Target, an endonuclease domain-containing protein from Hyphomicrobiales (possibly one domain of it): MREADIFRTRRARELRQVDNDAERAFWSEVRGRRLSGYKFVRQEPIDRYFADFACREKKLVVELDESQHVNSAHDVRRDRVMTELGWNVLRFWSVDVLTERDAVLETLLSFLDRPSMRIVEASDVKYFPAFCFHDL
Starting binder, a 73-residue minibinder: METEKEKERRRLLNRLKVAELFFSRDLKWLRERFGEGGSSPEKEKARREVLKIIKDLFEKSKKQIMERLEALQ

This is the structural model for those sequences.
Amino acid sequence: MREADIFRTRRARELRQVDNDAERAFWSEVRGRRLSGYKFVRQEPIDRYFADFACREKKLVVELDESQHVNSAHDVRRDRVMTELGWNVLRFWSVDVLTERDAVLETLLSFLDRPSMRIVEASDVKYFPAFCFHDL
Amino acid sequence: METEKEKERRRLLNRLKVAELFFSRDLKWLRERFGEGGSSPEKEKARREVLKIIKDLFEKSKKQIMERLEALQ
């Protein structure tokens, strides 16, 4: 019982490290307009949240999800607030940023170049378009 | 040039490799923490509990990945 808690604590720390590594890797690819001239900022304040990354010109938030964990209710509320404030939200798995980086960047560029008006919930990417007047 | 289906399949296969890596590292941690066998019944019970968690985590990830791979075919 106590040893199971020690294991779970270690495993959680390792997953946070993967998330931290993925954030640094993603930033290294987009900072300084390196990705087709789009400007990204880190930790964009949106309402009460800080988005991992944002391209203000395209109103696009990019969030990196925890590797191998189930989505939380916090993610749902966070996405809703951001989309209601006019942000498109694009989610990648942290592990894919580390291990399939080129594919992640290709997908990101496709949404930057042509934002979708459709929700996408594929195995490797989630996209939630900004709330629009038609939904009212 | 890869199709979107081929890209998703490749990402899923890579996730399986990552799940196998975590499984291998979790087993290494278990061995380092408990040695080659417990010296007391309490220590052996704890080792078995952690081993079950490690196996369950891997099997859950593997099952989810394999189900998605099958759905792509």

The binder lays two helices on the target. Helix 1 is the long one, and its first half runs past an acidic stretch of the target (D96, E100, E106, D124) that also holds W93, V95, T99 and A103. In the starting design, binder K7, R10 and R15 form salt bridges there, with E106, E100 and D96. Further along, binder W29 packs on target I6, F7 and R10. Helix 2 covers the same end of the target: binder V50, I53, I54 and L57 all touch target F7, and E49 reaches M1. So one half of the site is mostly about charge, the other mostly about greasy packing.

No laboratory binding measurement supports any verdict below; structures and outcomes alike are computed. Each mutant is compared with the reference, meaning the best design so far, and replaces it only if predicted to bind better.

Q: Is I53→D something I'd regret ordering, binding-wise?
A: Probably; binding is predicted to get much worse. In the reference, I53 on helix 2 packs on target A4 and F7. With D53 the model finds no placement it can trust, so there are no new contacts to read. The likely reason is that a charged side chain is a poor partner for a greasy patch. The reference stays as it is.

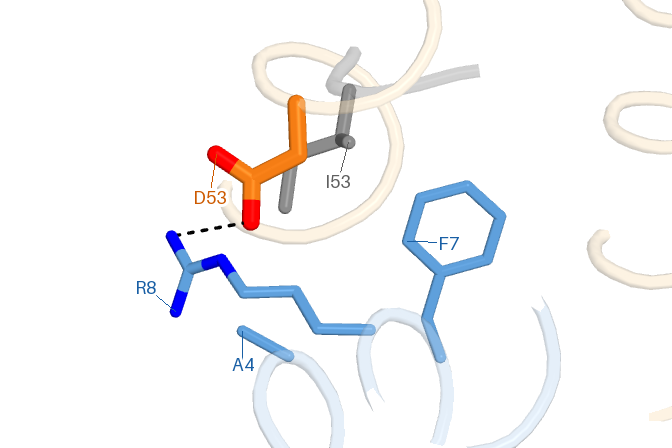
Close-up of I53→D, with the old side chain gray, the new one orange and target residues A4, F7 and R8 blue. Throughout, dashed lines are the polar contacts of just the one model drawn; the text follows the consensus of the predictions, so the two can differ.

Q: After E49→Q, how well does this binder bind?
A: Probably much less well than before. E49, on helix 2, hydrogen-bonds to the backbone of target M1. For Q49 the predicted pose is too uncertain to interpret. Glutamine is about the same size and can still hydrogen-bond, so the missing negative charge is the likeliest culprit, though the contacts can't confirm it. The change is dropped.

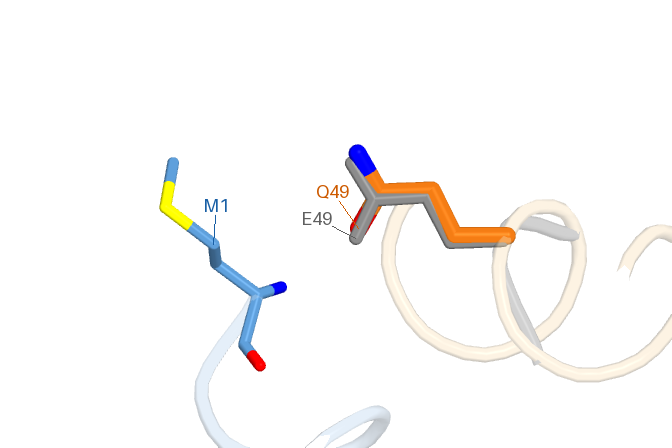
Close-up of E49→Q beside target M1, with the mutant laid onto the reference pose.

Q: Would you be able to tell me whether R25→Y damages the interface between this binder and the target?
A: Yes, binding likely suffers. R25 sits midway along helix 1 and forms a salt bridge with target E14. Once it is Y25, the model can't say with any assurance where the binder sits. Tyrosine carries no positive charge to offer E14, which may be what hurts. The reference is unchanged.

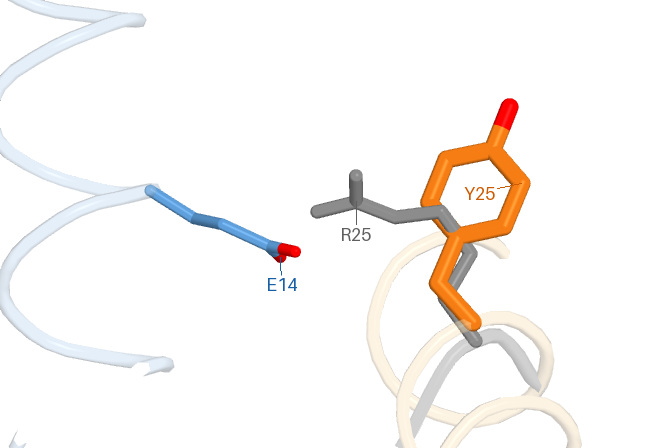
Close-up of R25→Y and target E14.

Q: Is this binder improved by R10→H?
A: It appears not; binding is predicted to worsen. The binder's R10, on helix 1, forms a salt bridge with target E100. The H10 mutant gives no dependable pose. Histidine is shorter than arginine and mostly uncharged at neutral pH, so it is probably a weaker partner for an acid. R10 stays.

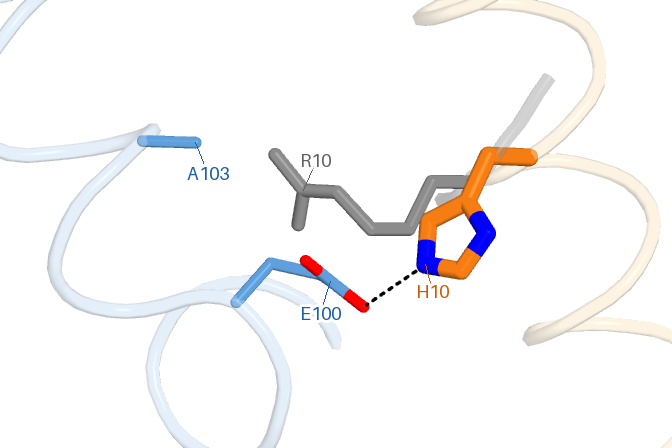
Close-up of R10→H, with target residues E100 and A103.

Q: Does N14→S make this binder a better binder?
A: Yes, it is predicted to. N14, on helix 1, hydrogen-bonds to target T99 and packs on E100. S14 still packs on E100 and now hydrogen-bonds to it, giving up T99. Nearby, binder R11 packs on target D96, and R15 gains a salt bridge with D124 while losing its hydrogen bond to the backbone of S123. On helix 2, I53 also reaches target R8. A small polar side chain seems to suit this spot beside E100. The mutant becomes the reference.

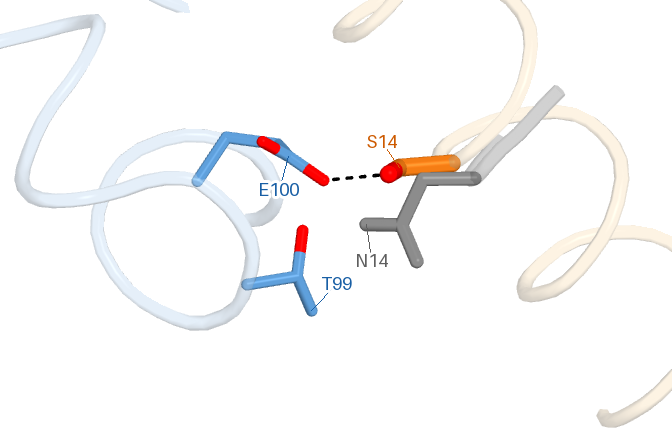
Close-up of N14→S, with target residues T99 and E100.

Q: Is V50→T something I'd regret ordering, binding-wise?
A: Probably; the prediction is much worse binding. V50, on helix 2, packs on target E3 and F7. With T50, the modelled complex is not reliable enough to list contacts. Threonine is close to valine in size but more polar, so polarity is the likely problem against F7. The reference keeps V50.

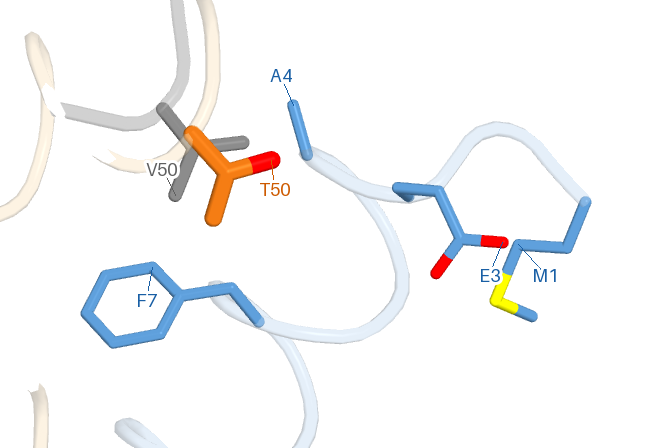
Close-up of V50→T, with target residues M1, E3, A4 and F7.

Q: After R11→M, how well does this binder bind?
A: Probably better than before. In the reference, the binder's R11 packs on target D96 and E100. M11 keeps both and adds A103. Elsewhere, binder K7 also packs on A103 and F22 packs on E14, while I53 loses R8 and R68 loses its hydrogen bond to S123. Methionine is uncharged and greasy, which probably helps it settle against A103, even with acids close by. M11 is carried forward in the new reference.

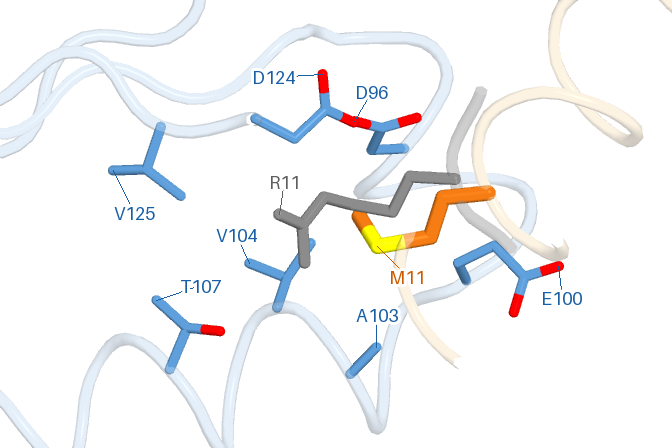
Close-up of R11→M, with target residues D96, E100, A103, V104, T107, D124 and V125.

Q: Would you be able to tell me whether I53→Y damages the interface between this binder and the target?
A: Yes, binding likely suffers. I53 packs on target A4 and F7; Y53 packs on F7 and R8 instead. This time the pose can be read, and the new residue does make contact. Tyrosine is much bulkier than isoleucine, so a poor fit is a reasonable guess. The reference keeps I53.

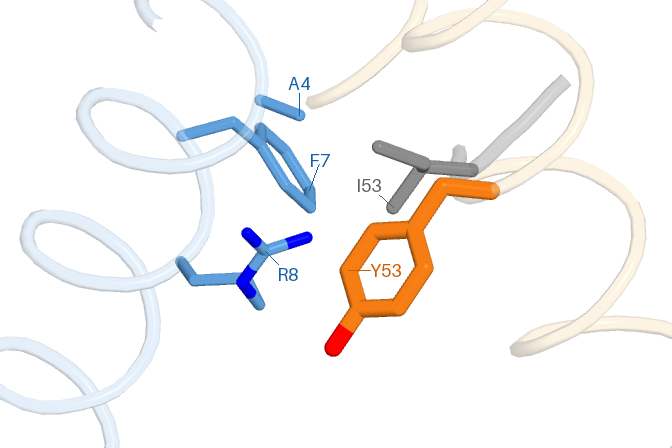
Close-up of I53→Y, with target residues A4, F7 and R8.

Q: Is this binder improved by R15→E?
A: It appears not; binding is predicted to worsen. R15, on helix 1, packs on target W93 and forms a salt bridge with D96. E15 has only a faint contact with S67, and the whole binder shifts. Binder E2 picks up a salt bridge with K126 and K7 a hydrogen bond to S72, but R10 gives up E100 for packing on W93, and K7 leaves A103. Putting a negative charge where a positive one faced D96 likely causes repulsion. The change is rejected.

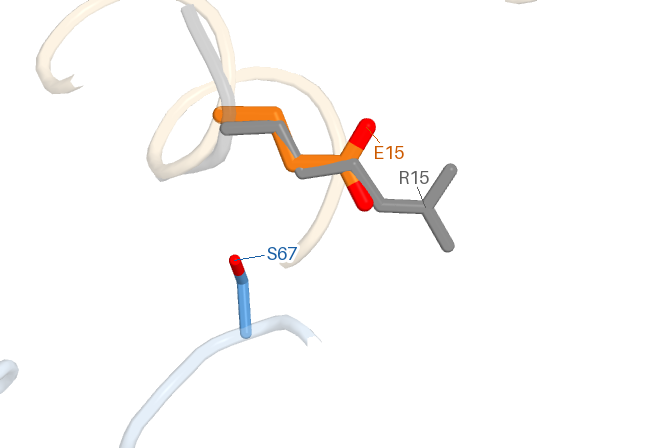
Close-up of R15→E and target S67, with the old binder laid onto the new pose.

Q: Does W29→I make this binder a better binder?
A: No, a much worse one by prediction. W29, on helix 1, packs on target I6, F7 and R10. With I29, the model doesn't commit to any one arrangement. Isoleucine is greasy too, but it is smaller and not aromatic, so it probably can't cover the same surface. W29 remains.

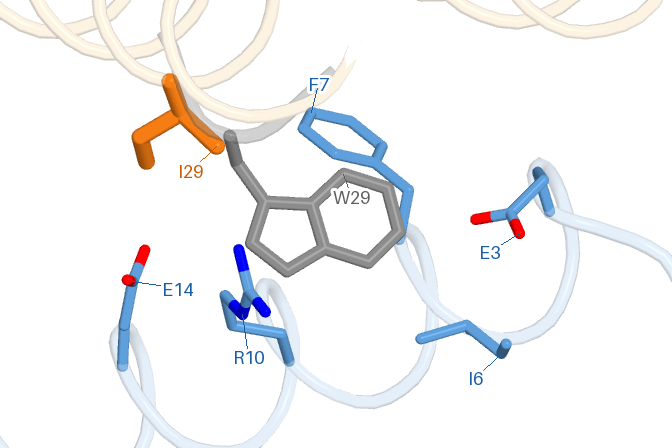
Close-up of W29→I, with target residues E3, I6, F7, R10 and E14.

Q: Is R15→F something I'd regret ordering, binding-wise?
A: Probably; binding is expected to get worse. F15 still packs on target W93 and adds V95, but the salt bridge that R15 made with D96 is gone. The pose moves: M11 trades D96 and E100 for W93 and S123, K7 leaves A103, and the backbone of E8 hydrogen-bonds to S123. Aromatic packing apparently doesn't make up for the lost positive charge. R15 stays in the reference.

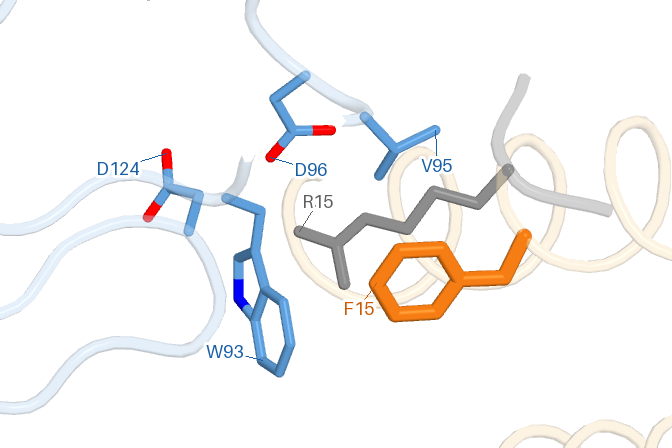
Close-up of R15→F, with target residues W93, V95, D96 and D124.

Q: After R25→L, how well does this binder bind?
A: Probably less well than before. In the current reference, R25 only grazes target R10, and L25 has no lasting contact with the target. Around it, F22 loses E14, yet E8 and R15 gain hydrogen bonds to the backbone of S123 and M11 packs on D124. Those contacts don't really explain the drop. Losing a positive charge in the neighborhood of E14 may matter, as it may have for tyrosine here. The change isn't kept.

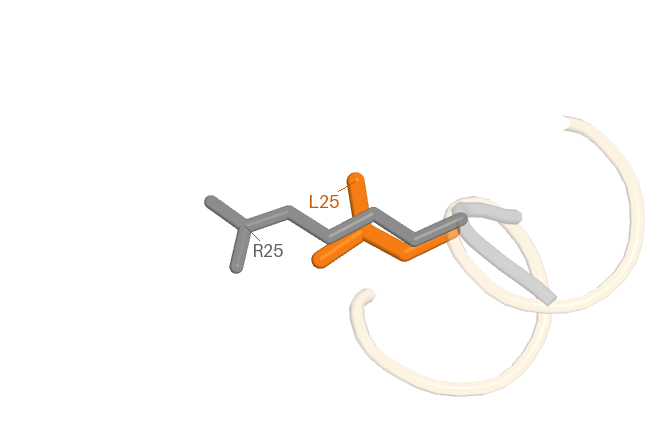
Close-up of R25→L, where no target residue is close enough to be drawn.

Q: Would you be able to tell me whether R15→I damages the interface between this binder and the target?
A: Yes, binding likely suffers badly. R15 packs on target W93 and pairs with D96. With I15, the predicted position of the binder is too vague to use. Isoleucine is greasy but can't form a salt bridge with D96, which is again the likely weakness. The reference doesn't change.

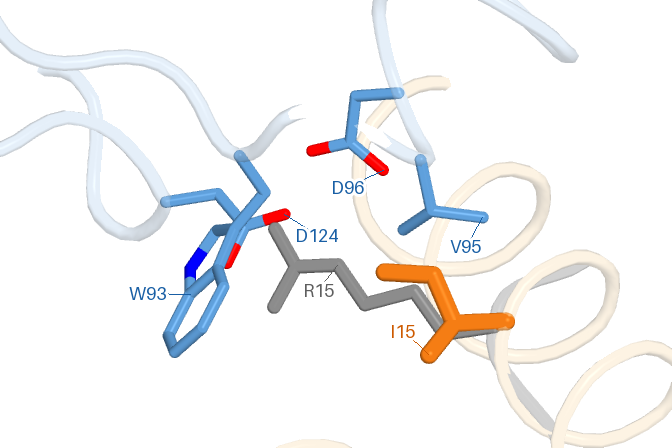
Close-up of R15→I, laid onto the reference pose, with target residues W93, V95, D96 and D124.

Q: Is this binder improved by I54→F?
A: It appears not; binding is predicted to worsen a great deal. I54, on helix 2, packs on target F7. For F54, the model offers no pose worth reading in detail. Phenylalanine is just as greasy but larger, so the trouble may be one of room. I54 stays.

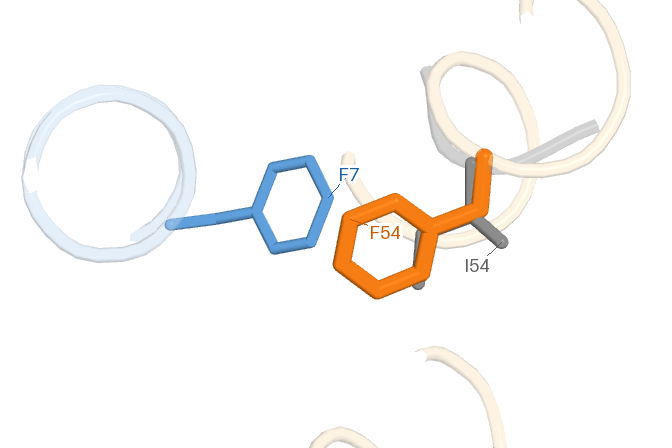
Close-up of I54→F beside target F7, with the mutant laid onto the reference pose.

Q: Does V50→A make this binder a better binder?
A: No, a much worse one, according to the prediction. V50 packs on target E3 and F7. With A50, the docking becomes too unsure to assign contacts. Alanine is nonpolar but smaller, so it probably leaves F7 poorly covered. Threonine kept the size and lost the greasiness; alanine does the reverse. Neither is predicted to do valine's job.

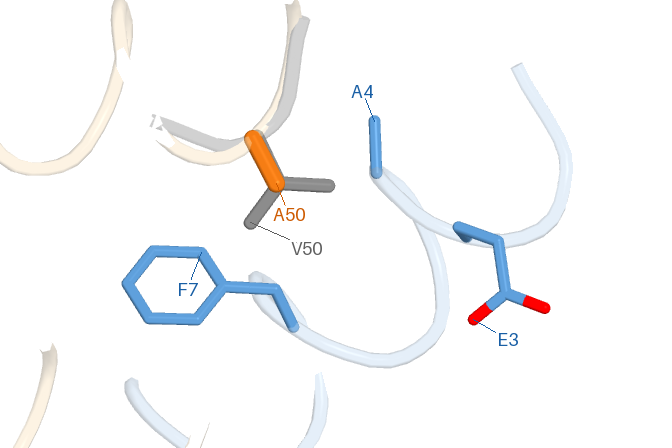
Close-up of V50→A, laid onto the reference pose, with target residues E3, A4 and F7.

Q: Is I53→V something I'd regret ordering, binding-wise?
A: Not really; binding is predicted to be about unchanged. V53 still packs on target F7 but no longer on A4. Valine is only slightly smaller than isoleucine and just as greasy, which probably explains the tolerance. Y53 also lost A4 and was predicted worse, so A4 alone doesn't settle the matter. With no gain to show, the reference keeps I53.

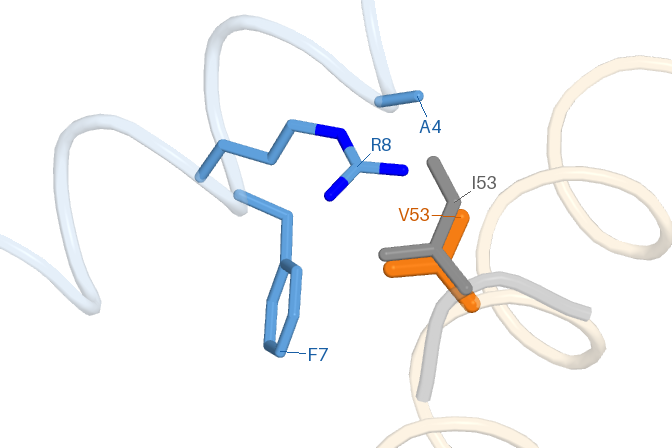
Close-up of I53→V, with target residues A4, F7 and R8.

Q: After K7→R, how well does this binder bind?
A: Probably better than before. K7, near the start of helix 1, packs on target A103 and forms a salt bridge with E106. R7 gives up both and forms a salt bridge with D124. Next to it, E8 packs on A122 and hydrogen-bonds to the backbone of S123, and M11 packs on D124. The positive charge is kept, and arginine's larger head may suit D124 better. R7 joins S14 and M11 in the reference.

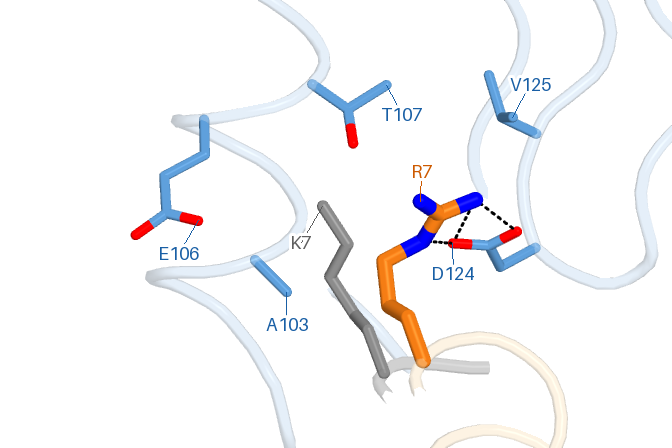
Close-up of K7→R, with target residues A103, E106, T107, D124 and V125.

Q: Would you be able to tell me whether R15→N damages the interface between this binder and the target?
A: Yes, binding likely suffers badly. In this reference, R15 packs on target W93 and V95, forms a salt bridge with D96 and hydrogen-bonds to the backbone of S123. N15 keeps only light touches on V95 and D96. R7 swings from D124 back to A103 and E106, S14 hydrogen-bonds to T99, and R10 no longer packs on E100. Asparagine is polar but short and uncharged, so it likely can't replace arginine here. The change is turned down.

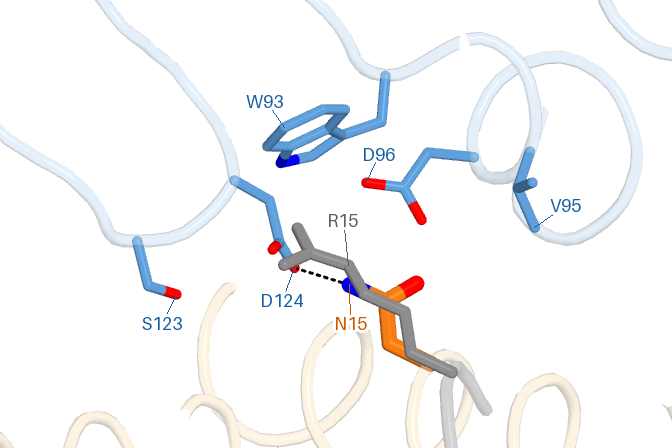
Close-up of R15→N, with target residues W93, V95, D96, S123 and D124.

Q: So which design comes out on top?
A: The one carrying K7→R/R11→M/N14→S, predicted to bind far better than the starting design. Each of the three was tried alone on the reference of its moment, and each was predicted to help.
Final binder: METEKERERRMLLSRLKVAELFFSRDLKWLRERFGEGGSSPEKEKARREVLKIIKDLFEKSKKQIMERLEALQ

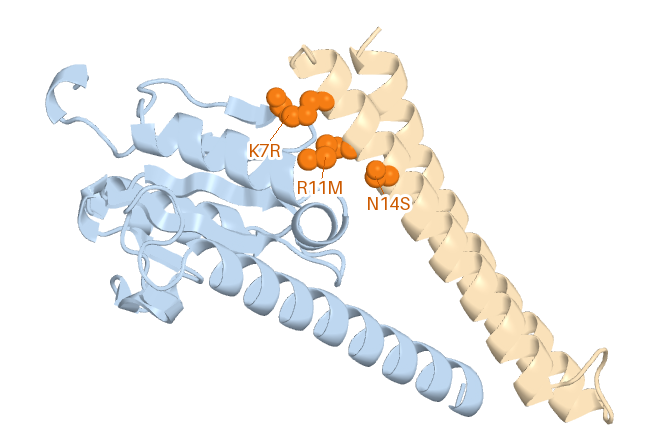
The whole final complex, target pale blue and binder pale orange, with the side chains that differ from the start shown as orange spheres.

Q: What does this target want from a binder?
A: Along the acidic stretch, the predictions favor positive charge in chosen places. Position 15 is the clearest: glutamate, phenylalanine, isoleucine and asparagine are all predicted worse than arginine, and all lack its positive charge. Position 10 also favors arginine, though only histidine was tried. Position 7 favors arginine over lysine. Position 25 favors arginine over tyrosine and leucine, for reasons the contacts only partly show.

More charge isn't always better, though. At position 11, methionine is predicted to beat arginine, and at position 14 a small serine beats asparagine beside E100.

Around target F7, the predictions favor greasy side chains of the right size. Position 50 wants valine, not the more polar threonine or the smaller alanine. Position 53 accepts isoleucine or valine but not aspartate or bulky tyrosine. Position 54 prefers isoleucine to phenylalanine, and position 29 prefers tryptophan to isoleucine, each on the evidence of a single change. Beside M1, position 49 favors glutamate over glutamine.

What to avoid, then, is removing the positive charge at 10, 15 or 25, and placing polar, charged or badly sized side chains against F7.